Nanobody substitutions against an actinomycete amidase

The binder covers a surface made mostly of loops, edged by short stretches of helix, on an N-acetylmuramoyl-L-alanine amidase from Actinomycetes. It is a nanobody, with three variable loops (CDR1 to CDR3) on a framework. All structures and binding outcomes here come from computation, and none is measured.

Target: MERTTPFPSRRGLLMGTALAAVPYALFPDARAAARPQAVDHPGAAWHPASRSNYTPSNRPRAHPLHYVVVHVAQTTYSGTLSVFRNPRTKVSAHYVVRSSDGHVAQCVRETDIAWHAGNWDYNTRSIGIEHEGWASRPKYFTDAMYQRSARLTAAICARYDIPRNRAHIIGHHEVPGSDHTDPGRHWDWKRYMRLVDKYA

Starting binder: EVQLVESGGGLVQTGGSLRLSCTASGSISSFLFVGWYRQVPGTQYELVAGINIFGLINYEDSVKGRFTISRDNAKNTLYLQMNSLKPEDTGMYYCAGRRPGGGRMSWGQGTQVTVSS

Computed backbone of the complex, before any changes:
């Protein structure tokens, strides 16, 4: 079990924001609104993040994918989608999993770089999966959520040949330089990893 | 960079009360989420109570009914009123929050709460 002690840091401000956002935010894709492509995960609902909240790319060609990062939103499913749609927030994830039934929204295409890890290198090399709820409220980590999130993670790992282990399927708190604590102590990693293997 | 400074920790007997304060150097109402975390050394941080940008408040089940989080936006201050304290509430308490603009956390340096039996 990995543990991290959040440390007040004056250094962390610059890595997750300025470099990742500015270059690509200045190159709007004039065609992007015309025809959103089908979702990358079958059965996901397309709920696009603002173009100001992710970086267009051509992954895995430009950046090989090595990680799946598990997040907890500290808000509702609809609140999460709203945060990603708001261009002022400068955050996004590829997927959001609803607590009640495990429904999956896709907000950023897998080929593009979502701004979720707080570490640019990890943003470029990962898929971010956001989970509805609060880390303090284990009732949000329902069976439906674990099942559908694990199925999603297994599919991603198969698509990009990501090893199905805790070195590659990690919590936000395990990202190097992370000052975040999610998914927190109530997230059942043993159960999650068992399910990921089940759906492989 | 927004700095967070906690105060109000201390030693208190079981059944007592403390009020923690956290003053921000910038706008606390702009945080995507801000809350109180606690840690017993060698364990993960536990989110005790928090307020998100939509004003929704959540508590750890173990403190629900005993602790109350509140925010004074004019003073850029977050509070935690802690009543009916138990020895299990002992720990280092941190004010922390997630800002927009990249989603980086701001963390205070912590304030010790010790509940004696």

Numbering is sequential along each chain and follows no antibody scheme. Each variant is made from and compared with the baseline, the best design so far, which is initially the starting binder.

1. Binder N58, in CDR2, packs against target W134 and R137 and hydrogen-bonds to R137. Is N58G predicted to bind more strongly, more weakly or about the same? Result: More weakly. Glycine only grazes target W134 and S136. Losing the amide's packing and hydrogen bond probably explains the drop, and the baseline stands.

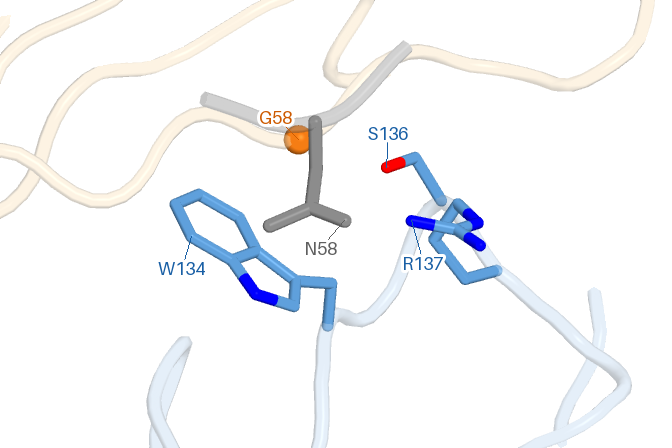
N58G near target W134, S136 and R137, with the old side chain gray, the new one orange and target residues blue. These views use one predicted model apiece and draw its polar contacts as dashes; the text goes by what most predictions agree on, which may be fewer bonds.

2. Binder N52, in CDR2, hydrogen-bonds to target T75 and the backbone of Q74. Say we make N52D: gain, loss or no real change? Result: No real change in predicted binding, so the baseline stays. Aspartate loses the Q74 bond but keeps the one to T75 and packs against it, while binder R104 gains a bond to the target G118 backbone. A polar group of similar size seems to serve about equally well.

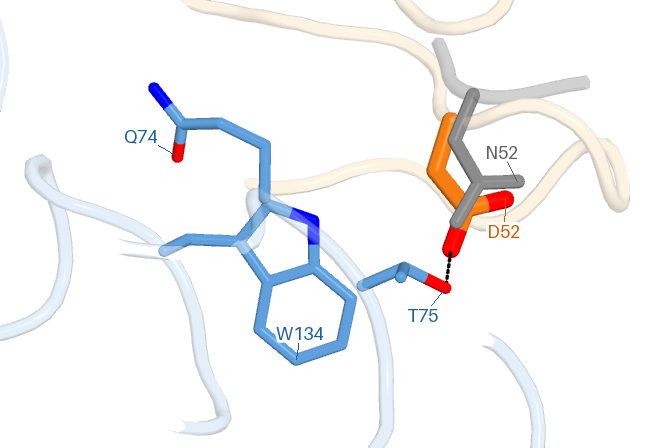
N52D with target Q74, T75 and W134.

3. Binder G101, in CDR3, makes a backbone-to-backbone hydrogen bond with target T89. Would G101Y improve the binder? Result: Probably not; predicted binding is weaker. Tyrosine keeps that bond and packs against target K90, and binder R104 gains a bond to the target G118 backbone. These contacts do not explain the loss, though the loop may need glycine's flexibility.

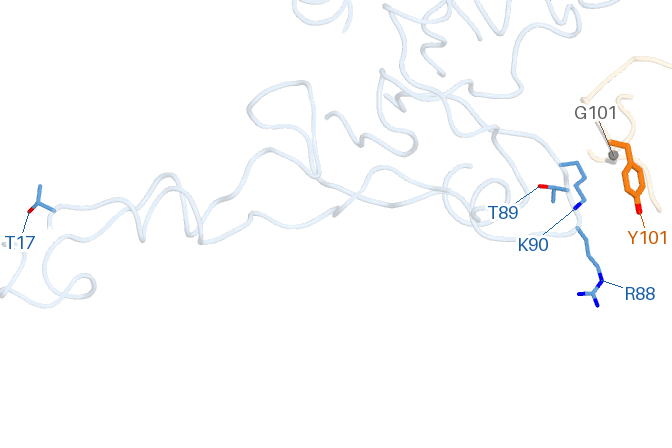
G101Y with target R88, T89 and K90.

4. Binder Y59, in CDR2, only brushes target S136 and R137. Is Y59F worth pursuing? Result: Not for binding, which is predicted to be unchanged, so the baseline stays. Phenylalanine makes the same marginal contacts, suggesting that the tyrosine hydroxyl contributes little.

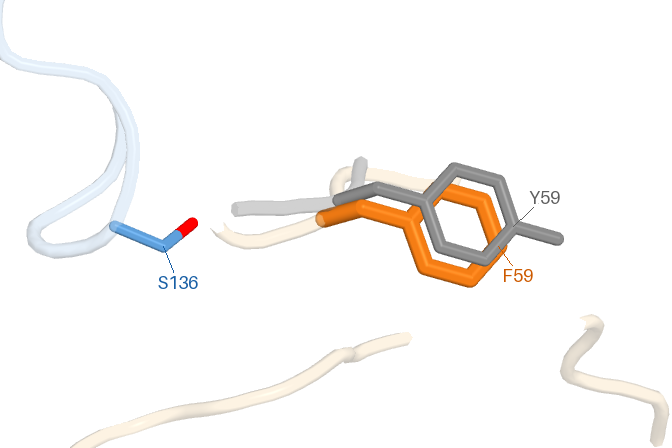
Y59F beside target S136.

5. Binder L56, in CDR2, packs against target W134, and the backbone of G103, in CDR3, hydrogen-bonds to target H180. Is L56F/G103M worth making? Result: Probably not; binding is predicted to fall sharply. The model finds no reliable placement for the binder. Both substitutions add bulk that could crowd the interface, but neither can be blamed individually.

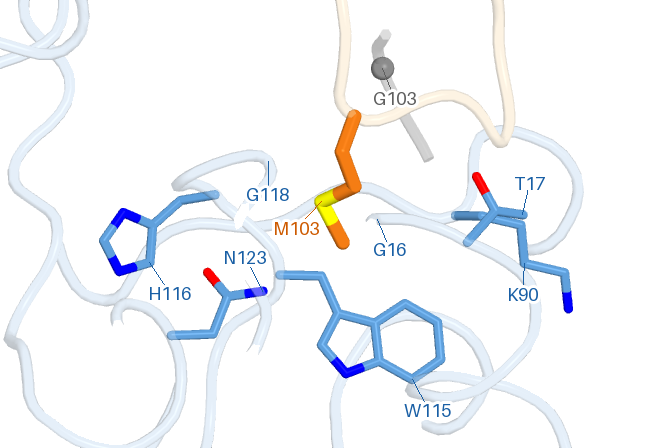
G103M, overlaid on the baseline's pose, with target K90, W115, H116, G118 and N123.

6. Binder G101 pairs its backbone with that of target T89. Is G101E likely to hurt the interaction? Result: Yes, predicted binding falls. Glutamate barely reaches target T89 and K90, the backbone bond is gone, and binder E60 stops packing against target S136. Since both an aromatic and an acidic replacement fare worse, this position may depend on a shape that glycine adopts most easily.

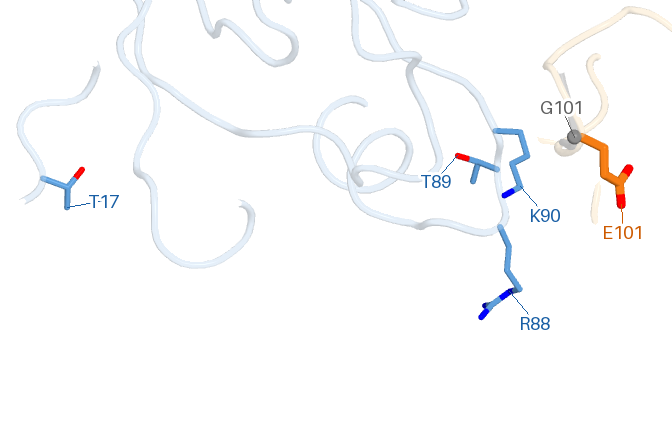
G101E with target R88, T89 and K90.

7. Binder L32, in CDR1, lightly touches target V83, T89 and V91, while G102, in CDR3, shares a backbone hydrogen bond with target K90. Is L32G/G102A a stronger binder, a weaker one or no different? Result: Much weaker, by prediction, with no dependable docked structure. Removing leucine could loosen CDR1, or alanine could restrict CDR3, but this variant cannot separate the two.

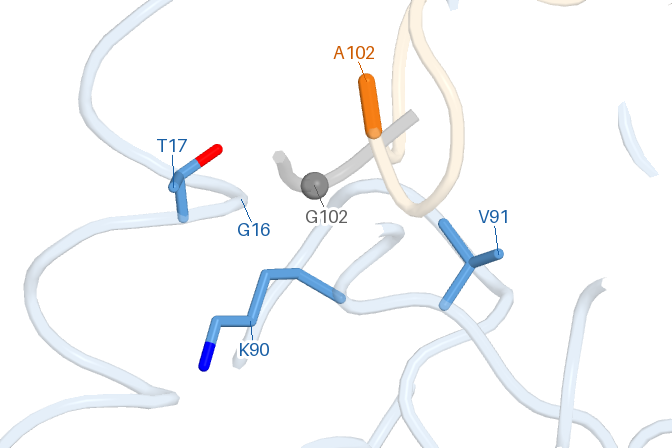
G102A, overlaid on the baseline's pose, with target K90 and V91.

8. Binder L32 skims target V83, T89 and V91, and Y59 skims target S136 and R137. Say we make L32W/Y59F: gain, loss or no real change? Result: A large predicted loss, and the binder's position becomes uncertain. Y59F alone makes little difference, so suspicion falls on L32W, whose large ring may not fit the space that leucine occupies.

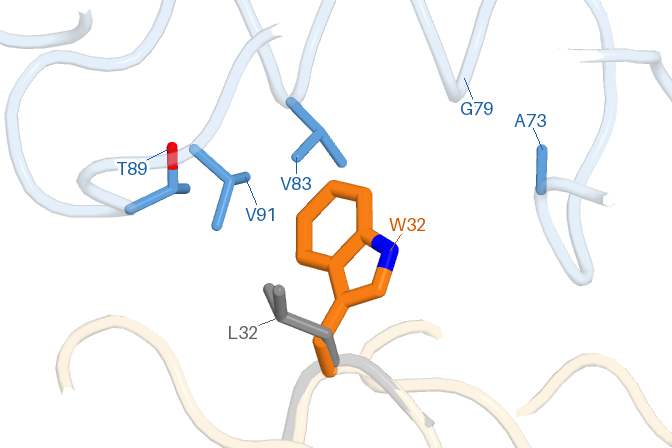
L32W, overlaid on the baseline's pose, with target V83, T89 and V91.

9. Binder F54, in CDR2, rests against G79 and V83 on a target helix. Would F54R improve the binder? Result: Probably not; predicted binding is far worse. No trustworthy arrangement of the complex emerges. A flexible, charged side chain is probably a poor substitute for a flat ring on this nonpolar patch.

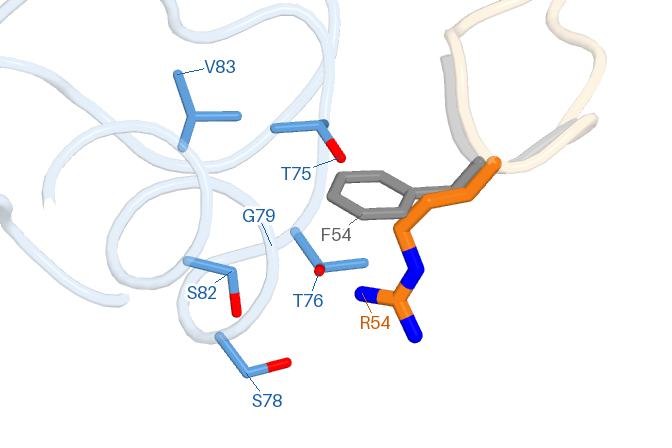
F54R with target G79, S82 and V83.

10. Binder N52 hydrogen-bonds to target T75 and the Q74 backbone. Is N52L worth pursuing? Result: No, it is predicted to bind far worse. The model cannot place the binder with confidence. Leucine is close to asparagine in size, but its side chain cannot hydrogen-bond. Given that aspartate is tolerated, polarity appears to matter here.

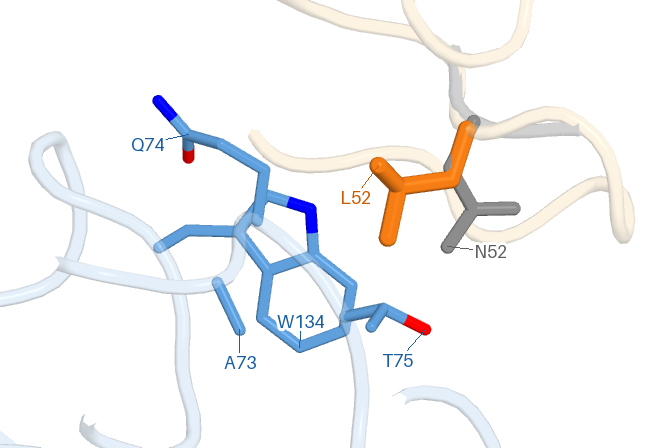
N52L, overlaid on the baseline's pose, with target Q74, T75 and W134.

11. Binder R104, in CDR3, makes only glancing contact with target L13, D179 and H180. Is R104G worth making? Result: Probably not; a steep fall in binding is expected, and the binding mode is unresolved. Such light contacts do not account for this. Arginine may supply favorable charge near target D179, or glycine may leave this already glycine-rich loop too mobile.

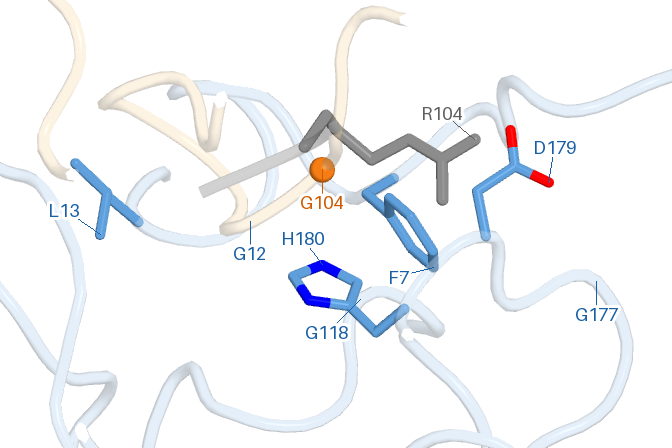
R104G with target L13, D179 and H180.

12. Binder M105, in CDR3, packs against target D179 and H180, and its backbone hydrogen-bonds to D179. Is M105A likely to hurt the interaction? Result: Yes, severely, according to the prediction, which yields no reliable complex. Alanine could still make the backbone bond, so the likelier cause is the loss of methionine's long packing surface.

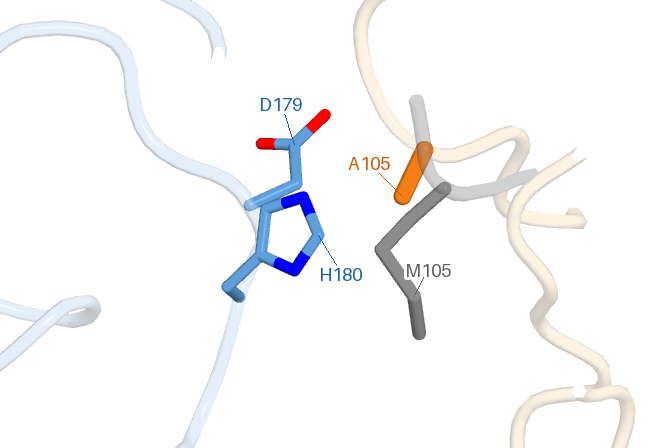
M105A with target D179 and H180.

13. Binder P100, in CDR3, packs against target T89. Is P100Q a stronger binder, a weaker one or no different? Result: Predicted to be much weaker, with no well-defined docking. Proline's rigid ring may both fit against the threonine and set up the neighboring backbone for hydrogen bonding.

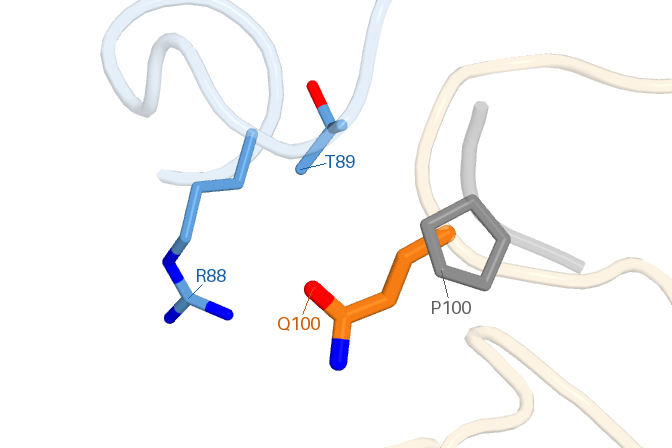
P100Q, overlaid on the baseline's pose, with target R88 and T89.

14. Binder Y59 brushes target S136 and R137, and G103 hydrogen-bonds through its backbone to target H180. Say we make Y59S/G103Q: gain, loss or no real change? Result: A predicted gain, and this variant becomes the baseline. S59 remains marginal. Q103 keeps the H180 bond, packs against target W115 and G118, and hydrogen-bonds to target N123 and the backbones of H116 and G118. Binder G101 gains a backbone bond with target R88, and binder R104 bonds to the target G118 and G177 backbones. Glutamine's reach into this polar site is a plausible explanation, although neither substitution is tested alone.

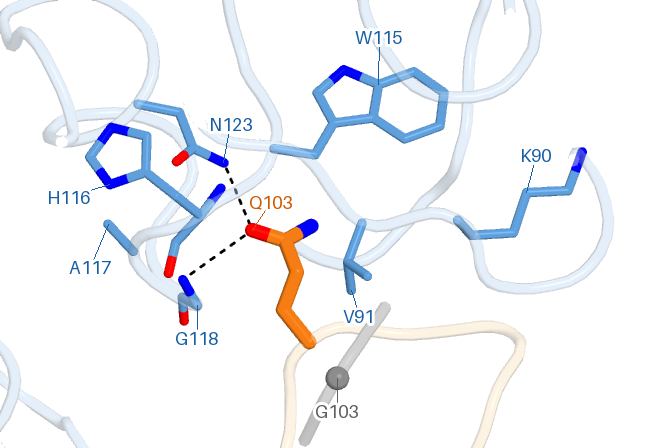
G103Q with target W115, H116, G118 and N123.

15. In this baseline, binder G102 only grazes target T89, K90 and V91. Would G102W improve the binder? Result: Probably, yes; predicted binding rises, and G102W joins the baseline. Tryptophan makes no consistent contact with the target. Binder L32 gains packing against target V91, but bonds from binder G101, Q103 and R104 to the backbones of target R88, H116 and G118, respectively, disappear. The contacts do not explain the gain; an effect on CDR3's shape is one possibility.

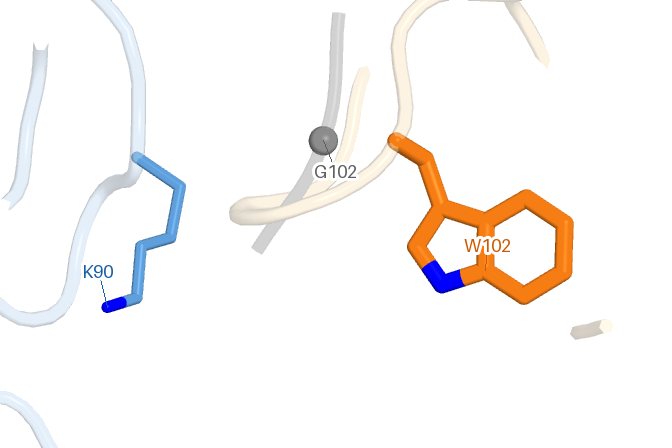
G102W near target K90.

16. Binder N58 still packs against target W134 and R137 and hydrogen-bonds to R137. Is N58G worth pursuing on this baseline? Result: Yes, it is predicted to bind better and is carried forward. The backbones of binder G58 and S59 now hydrogen-bond to target S136 and R137, respectively, and binder L47 packs against target W134. Binder L32 shifts from target T89 and V91 to V83, which binder F54 no longer packs against. The same substitution is unfavorable in variant 1, so context matters. Perhaps the smaller neighbor at 59 lets the backbone approach the target, though the CDR3 changes could also contribute.

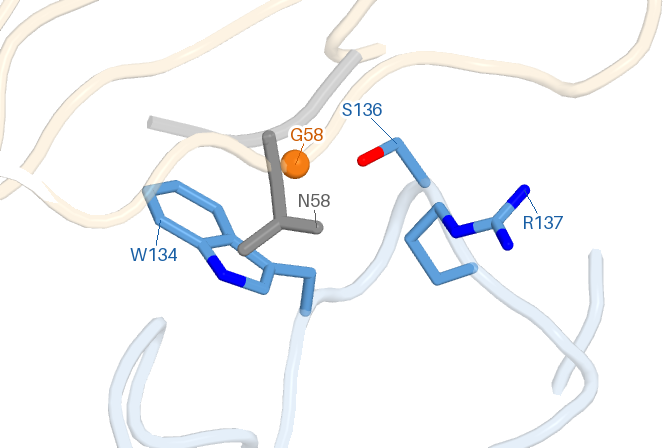
N58G with target W134, S136 and R137.

The best design overall is N58G/Y59S/G102W/G103Q. It is predicted to bind far better than the starting binder, with a confidently modelled interface.

Final binder: EVQLVESGGGLVQTGGSLRLSCTASGSISSFLFVGWYRQVPGTQYELVAGINIFGLIGSEDSVKGRFTISRDNAKNTLYLQMNSLKPEDTGMYYCAGRRPGWQRMSWGQGTQVTVSS

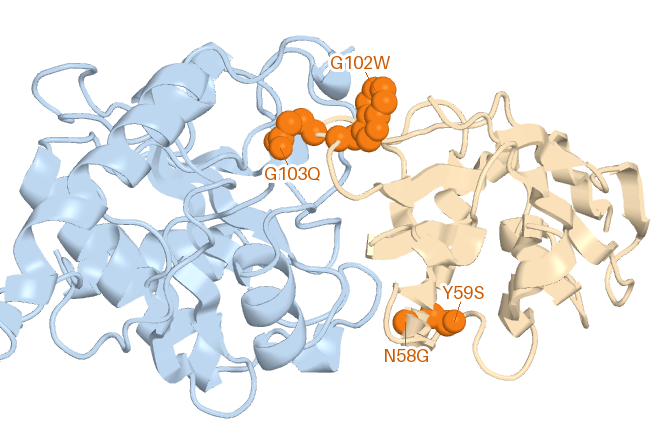
The whole final complex, with the target pale blue, the binder pale orange and side chains that differ from the start as orange spheres.

The predictions favor a CDR3 that keeps P100 and flexible G101 against target R88 and T89, and long side chains at 104 and 105, arginine and methionine, against target D179 and H180. In the final model, binder R104 forms a salt bridge with D179. Polar Q103, introduced together with S59, packs against target W115 and bonds to the K90 backbone, while W102 helps for reasons that remain unclear.

Elsewhere on the binder, the predictions favor a small hydrogen-bonding residue at 52 for target T75, nonpolar F54 against the target helix, and leucine at 32. Glycine at 58 is favored only with the other three substitutions present. Framework E46, E60 and D61 form salt bridges with target R185 or R137, but are untested. The changes to avoid are leucine at 52, arginine at 54, glutamine at 100, tyrosine or glutamate at 101, trimming 104 or 105, and probably tryptophan at 32.